Substitutions in a nanobody modelled against a MaoC family dehydratase

The starting design was a nanobody (VHH) modelled across strands and adjoining loops of its target, a MaoC family dehydratase.

Target sequence: MTAVTGRQVADRFFDEYRIGERAEFPERVVSGDDIREFADLTGDHHPAHTDDEFATPLFGGRIAHGMLTFGIVVGMTVELNGHAVAYGYDRIRFPRTVLAGDRITATSEVIELRDHKRPELGLVTKRYTGTKADGSVVVVCDHILAVQKRP

Starting design: QVQLQESGGGLVQAGDSLRLSCTTSGSTSSILVVGWFRQAPGEEREFGASILTSGKTFYADSVKGRFTISRDNAKNTVYLQMNSLKAEDTAVYYCAAQGDDTFSPGNEFDYWGQGTQVTVSS

In silico complex, binder last:
């Protein structure tokens, strides 16, 4: 199946993925505006995200929502592959907070390849890791993609 | 629980090289990143270098090009190769690690070694 959106797509079949395959992605700054906009979008106005007087003694400043950090890393790592669809995410964890102004980099690694119940599909598991400039990990998860096998 | 043990510190001359080792033990499968930090007398602890389980490395600007971090997964050991040492590299060097089941606000790593002294005479 080709991409629904009609975008230019680098189509990979399941057979082209290899365990240990790694990618690195350019950094993105998480701004105070990002945090405010996410709070407004989702309705999560917890003072850890919105109130410097509350947040600074606990965290050193206002922090991003965990789900904002996750969404940013997912966006940074998105693969434009018309043969693939996100199946799910597993074990999403936020070991460290992200302050307004932090720079986040991301990596992925293919950690598992297995057959799907449907014989025309395979499952690719990629471990995604979002990190600050010192390598401290702010988000880690396993991204499971359902990918077409070569016909 | 993760335990960290540093070795390889000592007294050297400016311009010399030195290699530090950090051996990890305990729940090592939970480790996300291992790093080296340093603290000179009267100074705050400073990030030096770190390495993810994937092998991706990070360096502070003050050590880029002179220090190389690496790992040997078979030995559960992370190395810091320090070349072209300067007097200002004099510090206690700490190995530290971040686990996947821990939470810490800010940049603090969860597990710390006892530290090893590196002294660079001018």
């Amino acid at each position: 199946m080709t991409a629904v959106t009609g975008r230019q797509v680098a189509d990979r079949f399941f057979d082209e993925y290899r365990i240990g395959e790694r990618a690195e992605f350019p950094e993105r700054v998480v701004s105070g505006d990002d945090i405010r906009e996410f709070a407004d979008l989702t309705g999560d106005h917890h003072p850890a995200h919105t109130d410097d007087e509350f947040a600074t003694p606990l965290f050193g400043g206002r922090i991003a929502h965990g789900m904002l950090t996750f969404g940013i890393v997912v966006g940074m790592t998105v693969e434009l592959n018309g043969h693939a669809v996100a199946y799910g995410y597993d074990r999403i964890r936020f070991p460290r907070t992200v302050l307004a102004g932090d720079r986040i980099t991301a990596t992925s690694e293919v950690i598992e390849l297995r057959d799907h119940k449907r014989p025309e599909l395979g499952l690719v598991t990629k471990r995604y890791t979002g990190t600050k400039a010192d390598g401290s990990v702010v988000v880690v998860c396993d991204h499971i993609l359902a990918v077409q096998k070569r016909p | 629980q993760v335990q960290l043990q540093e070795s390889g510190g000592g007294l050297v001359q400016a311009g010399d090289s030195l290699r530090l080792s950090c051996t990890t033990s305990g729940s090592t499968s939970s480790i996300l990143v291992v790093g080296w930090f340093r603290q000179a007398p009267g100074e705050e602890r400073e990030f030096g270098a770190s390495i993810l389980t994937s092998g991706k490395t990070f360096y502070a600007d003050s050590v880029k090009g002179r220090f190389t971090i690496s790992r040997d997964n078979a030995k559960n050991t992370v190395y810091l190769q320090m070349n072209s040492l300067k007097a200002e590299d004099t510090a206690v060097y700490y190995c530290a690690a971040q686990g996947d089941d821990t939470f810490s606000p800010g940049n603090e790593f969860d597990y710390w070694g006892q530290g090893t002294q590196v002294t660079v005479s001018s």

The binder's CDR3 lay along target Pro95, Arg96 and Thr97, while its CDR2 met target Thr131, Asp134 and Gly135 and reached Arg22 and Glu24. Numbering is sequential along each chain, not an antibody scheme. All structures and binding outcomes were computed, not measured. Every substitution was made in the binder, and each design was compared with the parent sequence, meaning the best design up to that point.

(1) The first design had isoleucine in place of Thr102, a CDR3 residue that grazed target Pro95 and Arg96. The prediction was that binding would probably be unaffected. Ile102 only brushed target Pro95, so its extra hydrophobic surface presumably went unused. The parent sequence was kept.

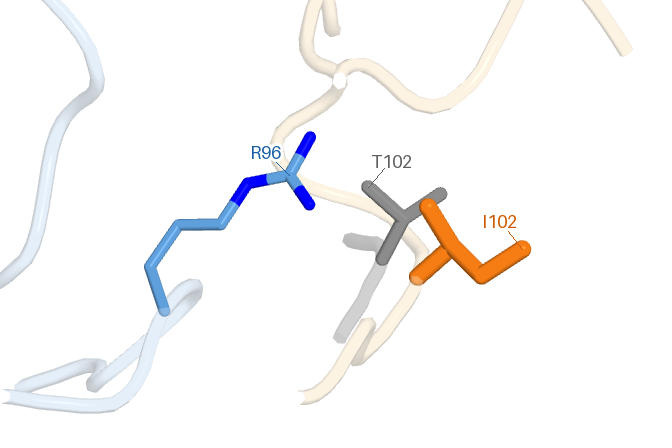
Isoleucine (orange) in place of binder Thr102 (gray), with target Arg96 (blue). Dashes in these pictures mark polar contacts in a single prediction; the text goes by what most predictions agree on, which may be fewer bonds.

(2) Arginine in place of Thr53 altered a CDR2 position without any consistent target contact. The computed verdict was neutral, and the substitution was set aside. Arg53 came near target Arg127, but the like charges apparently cost little at this peripheral site.

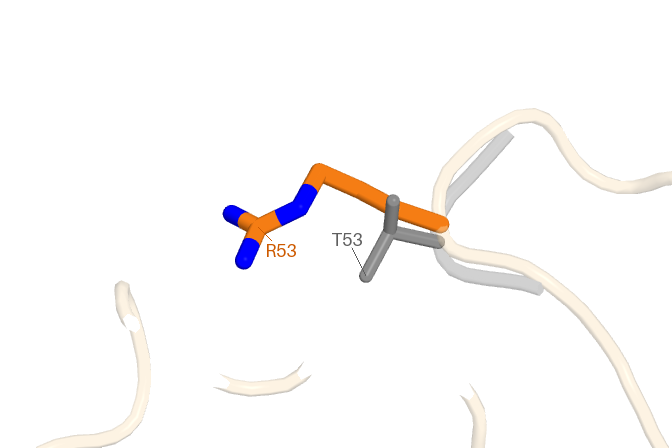
Arginine in place of binder Thr53, with no target residue near enough to be drawn.

(3) Tryptophan was put in place of Phe109, which rested against target Ser136 from CDR3. Predicted binding rose above that of the parent sequence, and the substitution was carried forward. Trp109 only skimmed target Arg96, Asp134 and Ser136. Binder Gln98 exchanged packing on target Val137 for a hydrogen bond to Ser136, and binder Lys56 gained a salt bridge to target Glu24. The larger ring may have helped indirectly, since its own contacts did not explain the gain.

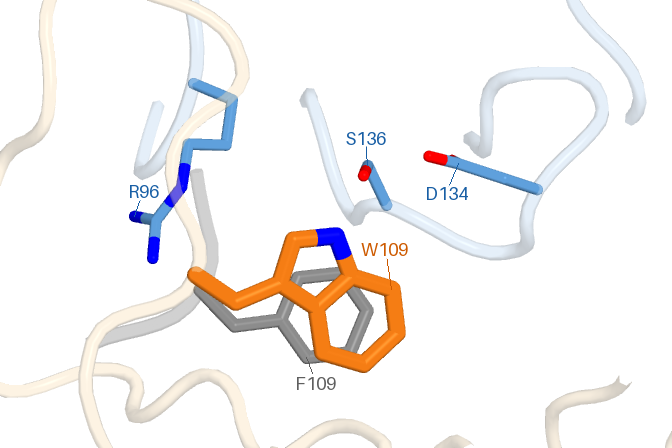
Tryptophan in place of binder Phe109, with target Arg96, Asp134 and Ser136.

(4) This design had valine in place of Pro105, a CDR3 residue that lay against target Phe59 and hydrogen-bonded through its backbone to target Thr97. Binding was expected to stay about the same, and proline was retained. Val105 lost the hydrogen bond but still met target Phe59, suggesting that either small nonpolar side chain suited that ring.

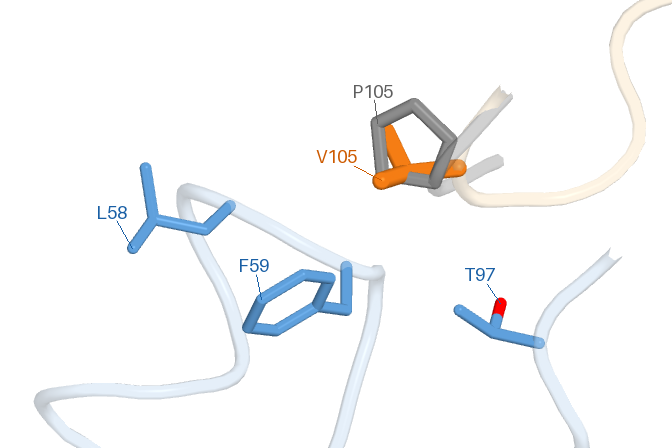
Valine in place of binder Pro105, with target Leu58, Phe59 and Thr97.

(5) Methionine in place of Gly99 was combined with lysine in place of Gly106. Both CDR3 glycines lightly touched target Arg96, and Gly99 also brushed target Pro95. The predicted verdict was a gain, and this design became the parent sequence. Met99 made little contact, whereas Lys106 packed against target Leu58 and hydrogen-bonded to the backbone of target Pro57. Binder Asn107 also gave up its bond to target Lys132 for contacts with Arg96 and the Thr97 backbone. Lysine's reach to the target helix was a plausible cause, although neither substitution was tested alone.

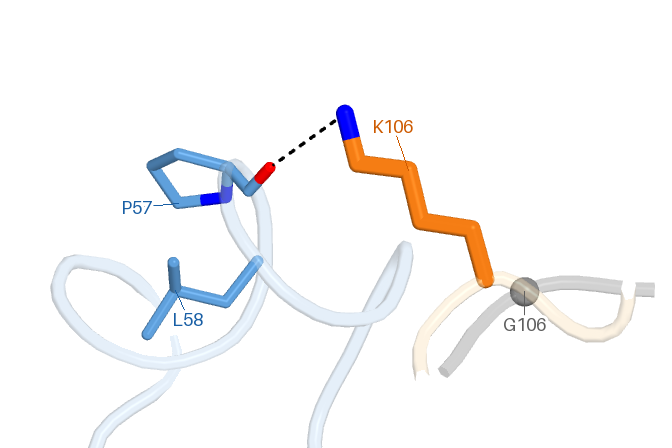
Lysine in place of binder Gly106, with target Pro57 and Leu58.

(6) Glutamate was introduced in place of Phe58, the CDR2 ring covering target Thr131, Ala133, Asp134 and Gly135. The prediction placed this design far below the parent sequence, and it was discarded. No reliable binding arrangement emerged. Glutamate probably removed a broad packing surface while bringing negative charge toward target Asp134.

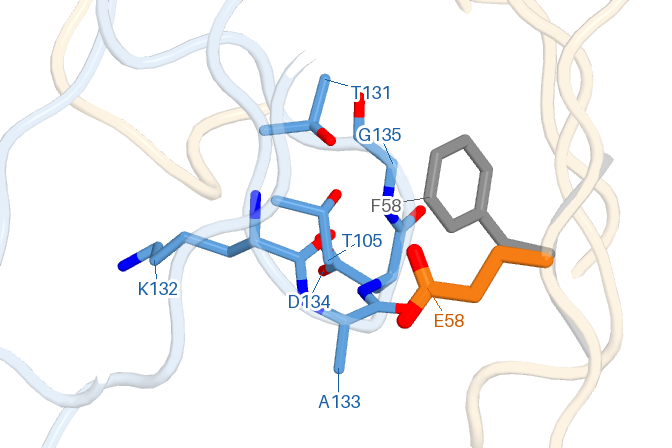
Glutamate in place of binder Phe58, overlaid on the parent pose, with target Thr105 and Thr131 through Gly135.

(7) In CDR3, aspartate in place of Gln98 accompanied valine in place of Ser104. Both original residues packed against target Arg96; Gln98 hydrogen-bonded to target Ser136 and the Val137 backbone, and Ser104 shared a backbone hydrogen bond with target Pro95. Binding was predicted to be severely compromised, and the pair was dropped. The binder could not be positioned with confidence. Aspartate may have been too short to reach glutamine's partners, but this design could not separate the two effects.

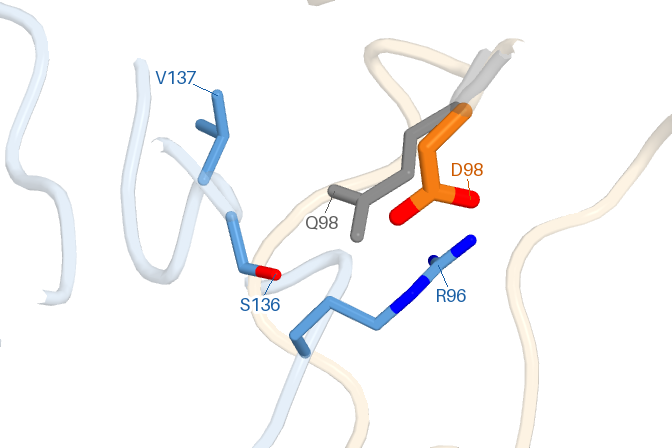
Aspartate in place of binder Gln98, overlaid on the parent pose, with target Arg96, Ser136 and Val137.

(8) Methionine in place of Phe103 changed a CDR3 residue lying over target Pro95 and Thr97. The modelled result was neutral, so phenylalanine stayed. Met103 kept the packing on target Pro95, and binder Pro105 gained a backbone hydrogen bond to target Thr97. A flexible hydrophobic side chain seemed about as suitable as a ring.

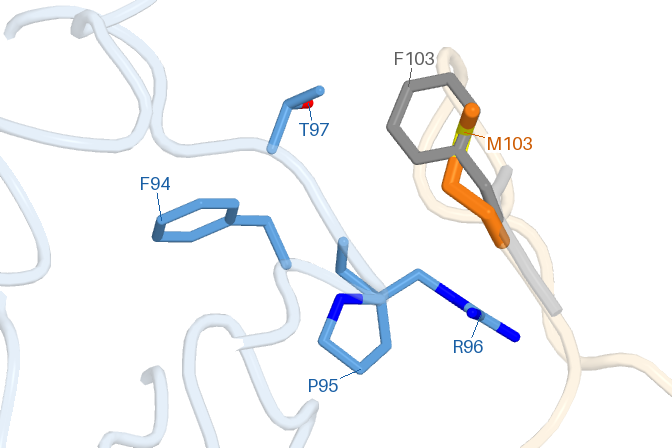
Methionine in place of binder Phe103, with target Phe94 through Thr97.

(9) This design carried serine in place of Trp109 and asparagine in place of Asp110. The tryptophan had skimmed target Arg96, Asp134 and Ser136, while the aspartate formed a salt bridge with Arg96. Computed binding fell far below that of the parent sequence, which was retained. Ser109 scarcely reached target Arg96, the salt bridge became a hydrogen bond, and binder Gln98 lost its bond to target Ser136. Lost charge pairing, lost aromatic bulk or both could have been responsible.

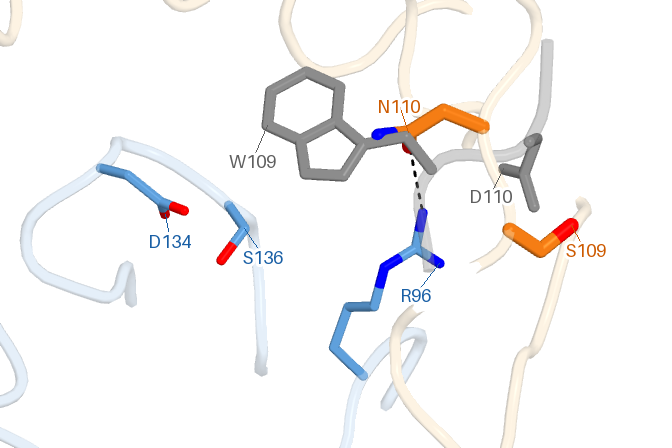
Serine and asparagine in place of binder Trp109 and Asp110, with target Arg96, Asp134 and Ser136.

(10) Valine in place of Ser104 was next tested alone, where serine bonded to the target Pro95 backbone and packed against Arg96. The model indicated that binding would probably suffer, and serine was kept. Val104 still met target Arg96, but the backbone bond disappeared, as did the hydrogen bonds from binder Asn107 to target Thr97. The branched side chain probably distorted this stretch of CDR3.

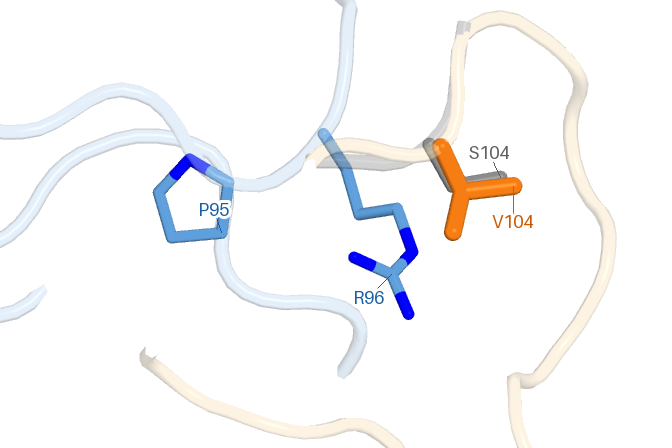
Valine in place of binder Ser104, with target Pro95 and Arg96.

(11) Glycine in place of Thr102 was paired with leucine in place of Lys106. The threonine grazed target Pro95 and Arg96, and the lysine engaged target Pro57 and Leu58. The computed verdict was a loss, and neither was adopted. Gly102 remained marginal, while Leu106 packed against target Leu58 and Phe59 without bonding to Pro57. Either the missing hydrogen bond or a more flexible loop might have explained the decline.

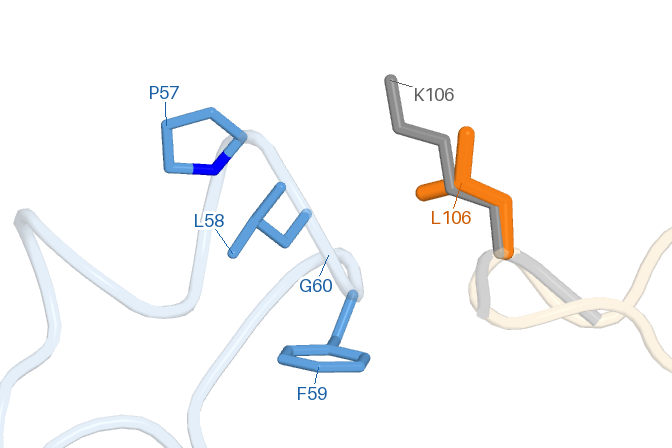
Leucine in place of binder Lys106, with target Pro57 through Gly60.

(12) Glutamate was put in place of Gln98, which packed against target Arg96 and hydrogen-bonded to Ser136 and the Val137 backbone. Predicted binding ranked below that of the parent sequence, so glutamine remained. Glu98 gained a salt bridge with target Arg96 and kept the bond to Val137, but lost the one to Ser136. A neutral amide, able to donate as well as accept hydrogen bonds, apparently suited this site better than an acid.

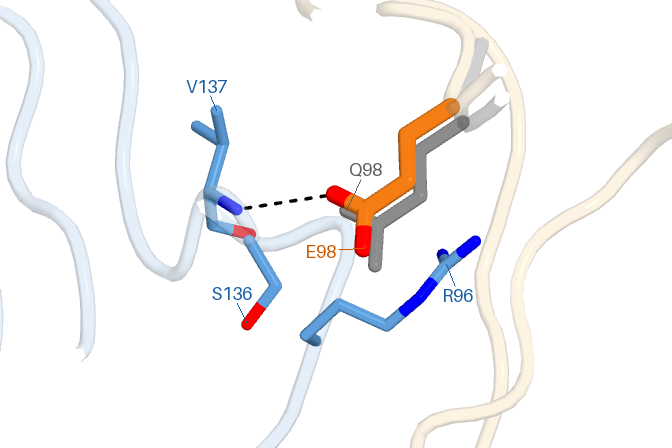
Glutamate in place of binder Gln98, with target Arg96, Ser136 and Val137.

(13) In CDR2, phenylalanine in place of Ser50 came with glutamate in place of Ser54. Ser50 hydrogen-bonded to the target Asp134 backbone, and Ser54 brushed target Arg22 and Glu109. Binding was expected to be greatly weakened, and the design was discarded. Glu54 hydrogen-bonded to target Arg22 and Thr107 but sat near the like-charged Glu109. Phe50 lost serine's bond and lay on target Gly135, while binder Phe58 lost its packing on target Thr131, Asp134 and Gly135. The new ring may have crowded out the existing one, though charge repulsion could also have contributed.

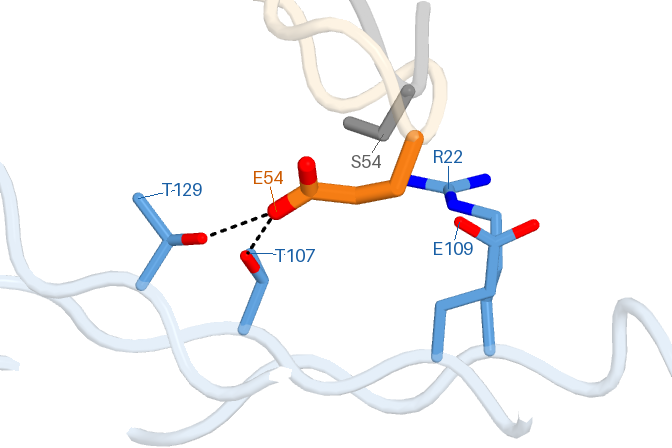
Glutamate in place of binder Ser54, with target Arg22, Thr107, Glu109 and Thr129.

(14) Arginine in place of Asn107 changed a CDR3 residue that packed against target Arg96 and Thr97 and hydrogen-bonded to the latter's backbone and side chain. The predicted result was a loss, and asparagine stayed. Arg107 instead lay against target Leu99, close to the positive charge of target Lys132. It was probably too long for the original bonds and unfavorably charged.

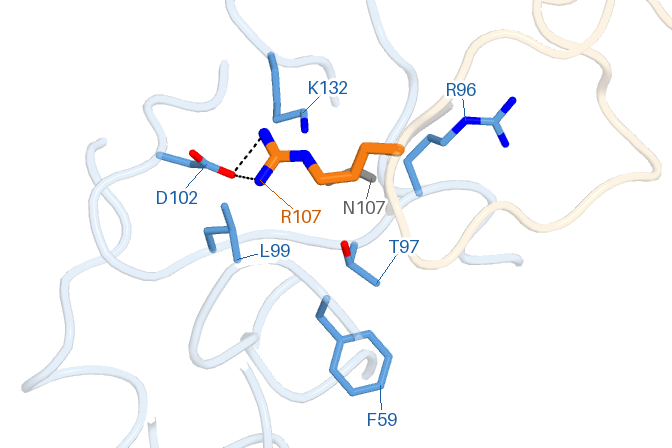
Arginine in place of binder Asn107, with target residues including Arg96, Thr97, Leu99 and Lys132.

(15) Tyrosine in place of Pro105 was combined with tryptophan in place of Lys106. The proline touched target Phe59, and the lysine engaged target Pro57 and Leu58. The computation placed the pair below the parent sequence, which was kept. Tyr105 still met target Phe59, and Trp106 spread across target Pro57 through Gly60 without lysine's hydrogen bond. Broader packing apparently did not offset the lost bond or the added bulk, though neither substitution was isolated.

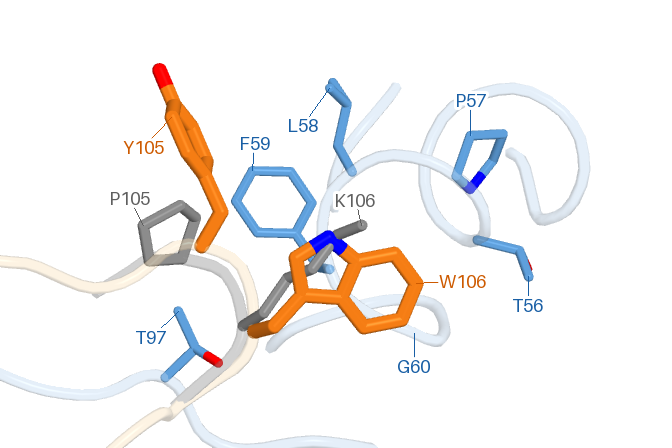
Tyrosine and tryptophan in place of binder Pro105 and Lys106, with target Thr56 through Gly60 and Thr97.

(16) This design had aspartate in place of Ser54, which lightly touched target Arg22 and Glu109. Binding was predicted to be essentially unchanged, and serine was retained. Asp54 formed a salt bridge and a backbone hydrogen bond with target Arg22 and also bonded to target Thr107. These contacts may only have repaid the cost of drawing the charged groups out of water.

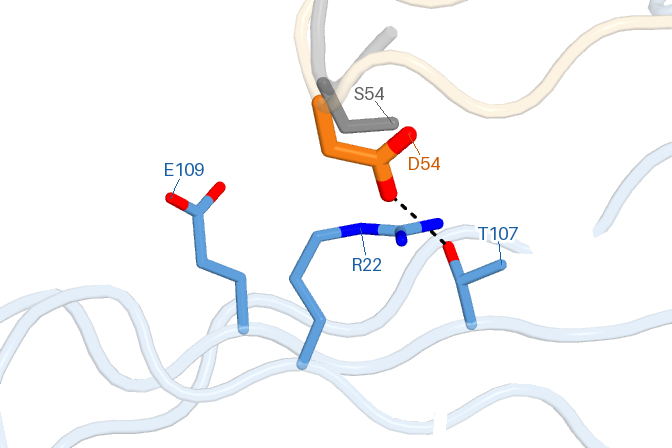
Aspartate in place of binder Ser54, with target Arg22, Thr107 and Glu109.

(17) Aspartate in place of Ser50 accompanied tyrosine in place of Asn107, altering residues that hydrogen-bonded to target Asp134 and Thr97, respectively. The computed verdict was a large loss, and both were dropped. The model gave no dependable placement from which to read contacts. An acid beside target Asp134 and a bulky ring beside target Thr97 were both plausible causes.

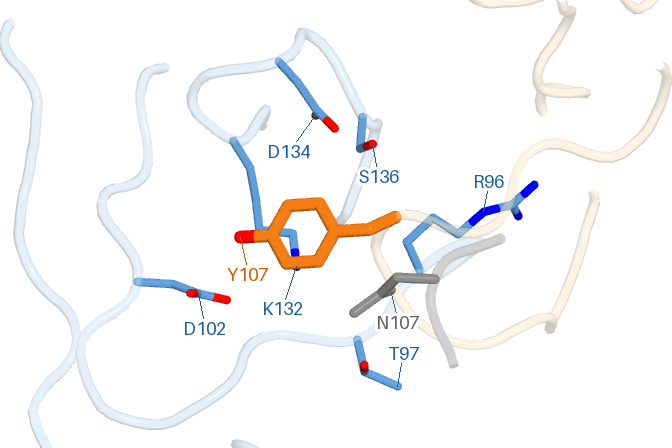
Tyrosine in place of binder Asn107, overlaid on the parent pose, with target residues including Arg96, Thr97, Lys132 and Asp134.

(18) Threonine was put in place of Val33, a CDR1 residue in faint contact with target Gly135 and Val137. Predicted binding fell below that of the parent sequence, and valine was kept. Thr33 brushed only target Gly135. Such slight contacts explained little, although a hydroxyl may have been unwelcome near the nonpolar target Val137.

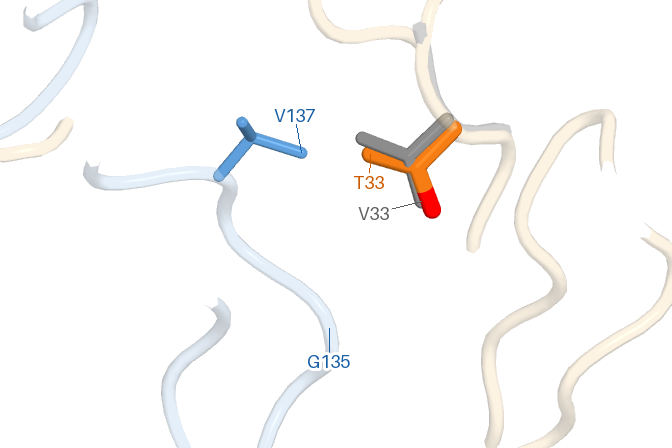
Threonine in place of binder Val33, with target Gly135 and Val137.

The best design overall was design 5, with methionine in place of Gly99, lysine in place of Gly106 and the inherited tryptophan in place of Phe109. It was predicted to bind far better than the starting design, and its interface was modelled with moderate confidence.

Final design: QVQLQESGGGLVQAGDSLRLSCTTSGSTSSILVVGWFRQAPGEEREFGASILTSGKTFYADSVKGRFTISRDNAKNTVYLQMNSLKAEDTAVYYCAAQMDDTFSPKNEWDYWGQGTQVTVSS

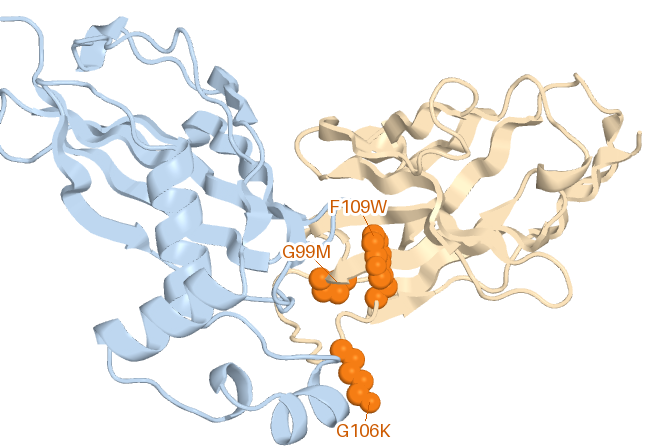
The whole final complex, with the target pale blue, the binder pale orange and side chains differing from the starting design as orange spheres.

The predictions favored a binder that held two target loops, Pro95 to Thr97 and Ala133 to Val137. Against the first, they favored compact polar residues, Ser104 and Asn107, and probably the negative charge of Asp110 opposite target Arg96. Against the second, they favored aromatic Phe58, nonpolar Val33 and probably a small hydrogen-bonding residue at binder position 50. The neutral amide of Gln98 bridged both loops, and tryptophan was preferred to phenylalanine at binder position 109. Lys106, adopted together with Met99, added a hydrogen bond to the target helix.

Binder positions 103 and 105 tolerated methionine and valine, and single substitutions at 53, 54 and 102 made little predicted difference. The predictions disfavored acids at binder positions 58 and 98, branching at 104, a long positive side chain at 107 and, less certainly, bulk or negative charge at 50. They generally favored keeping the hydrogen bonds of binder residues 98, 104, 106 and 107 over trading them for extra packing or a new salt bridge.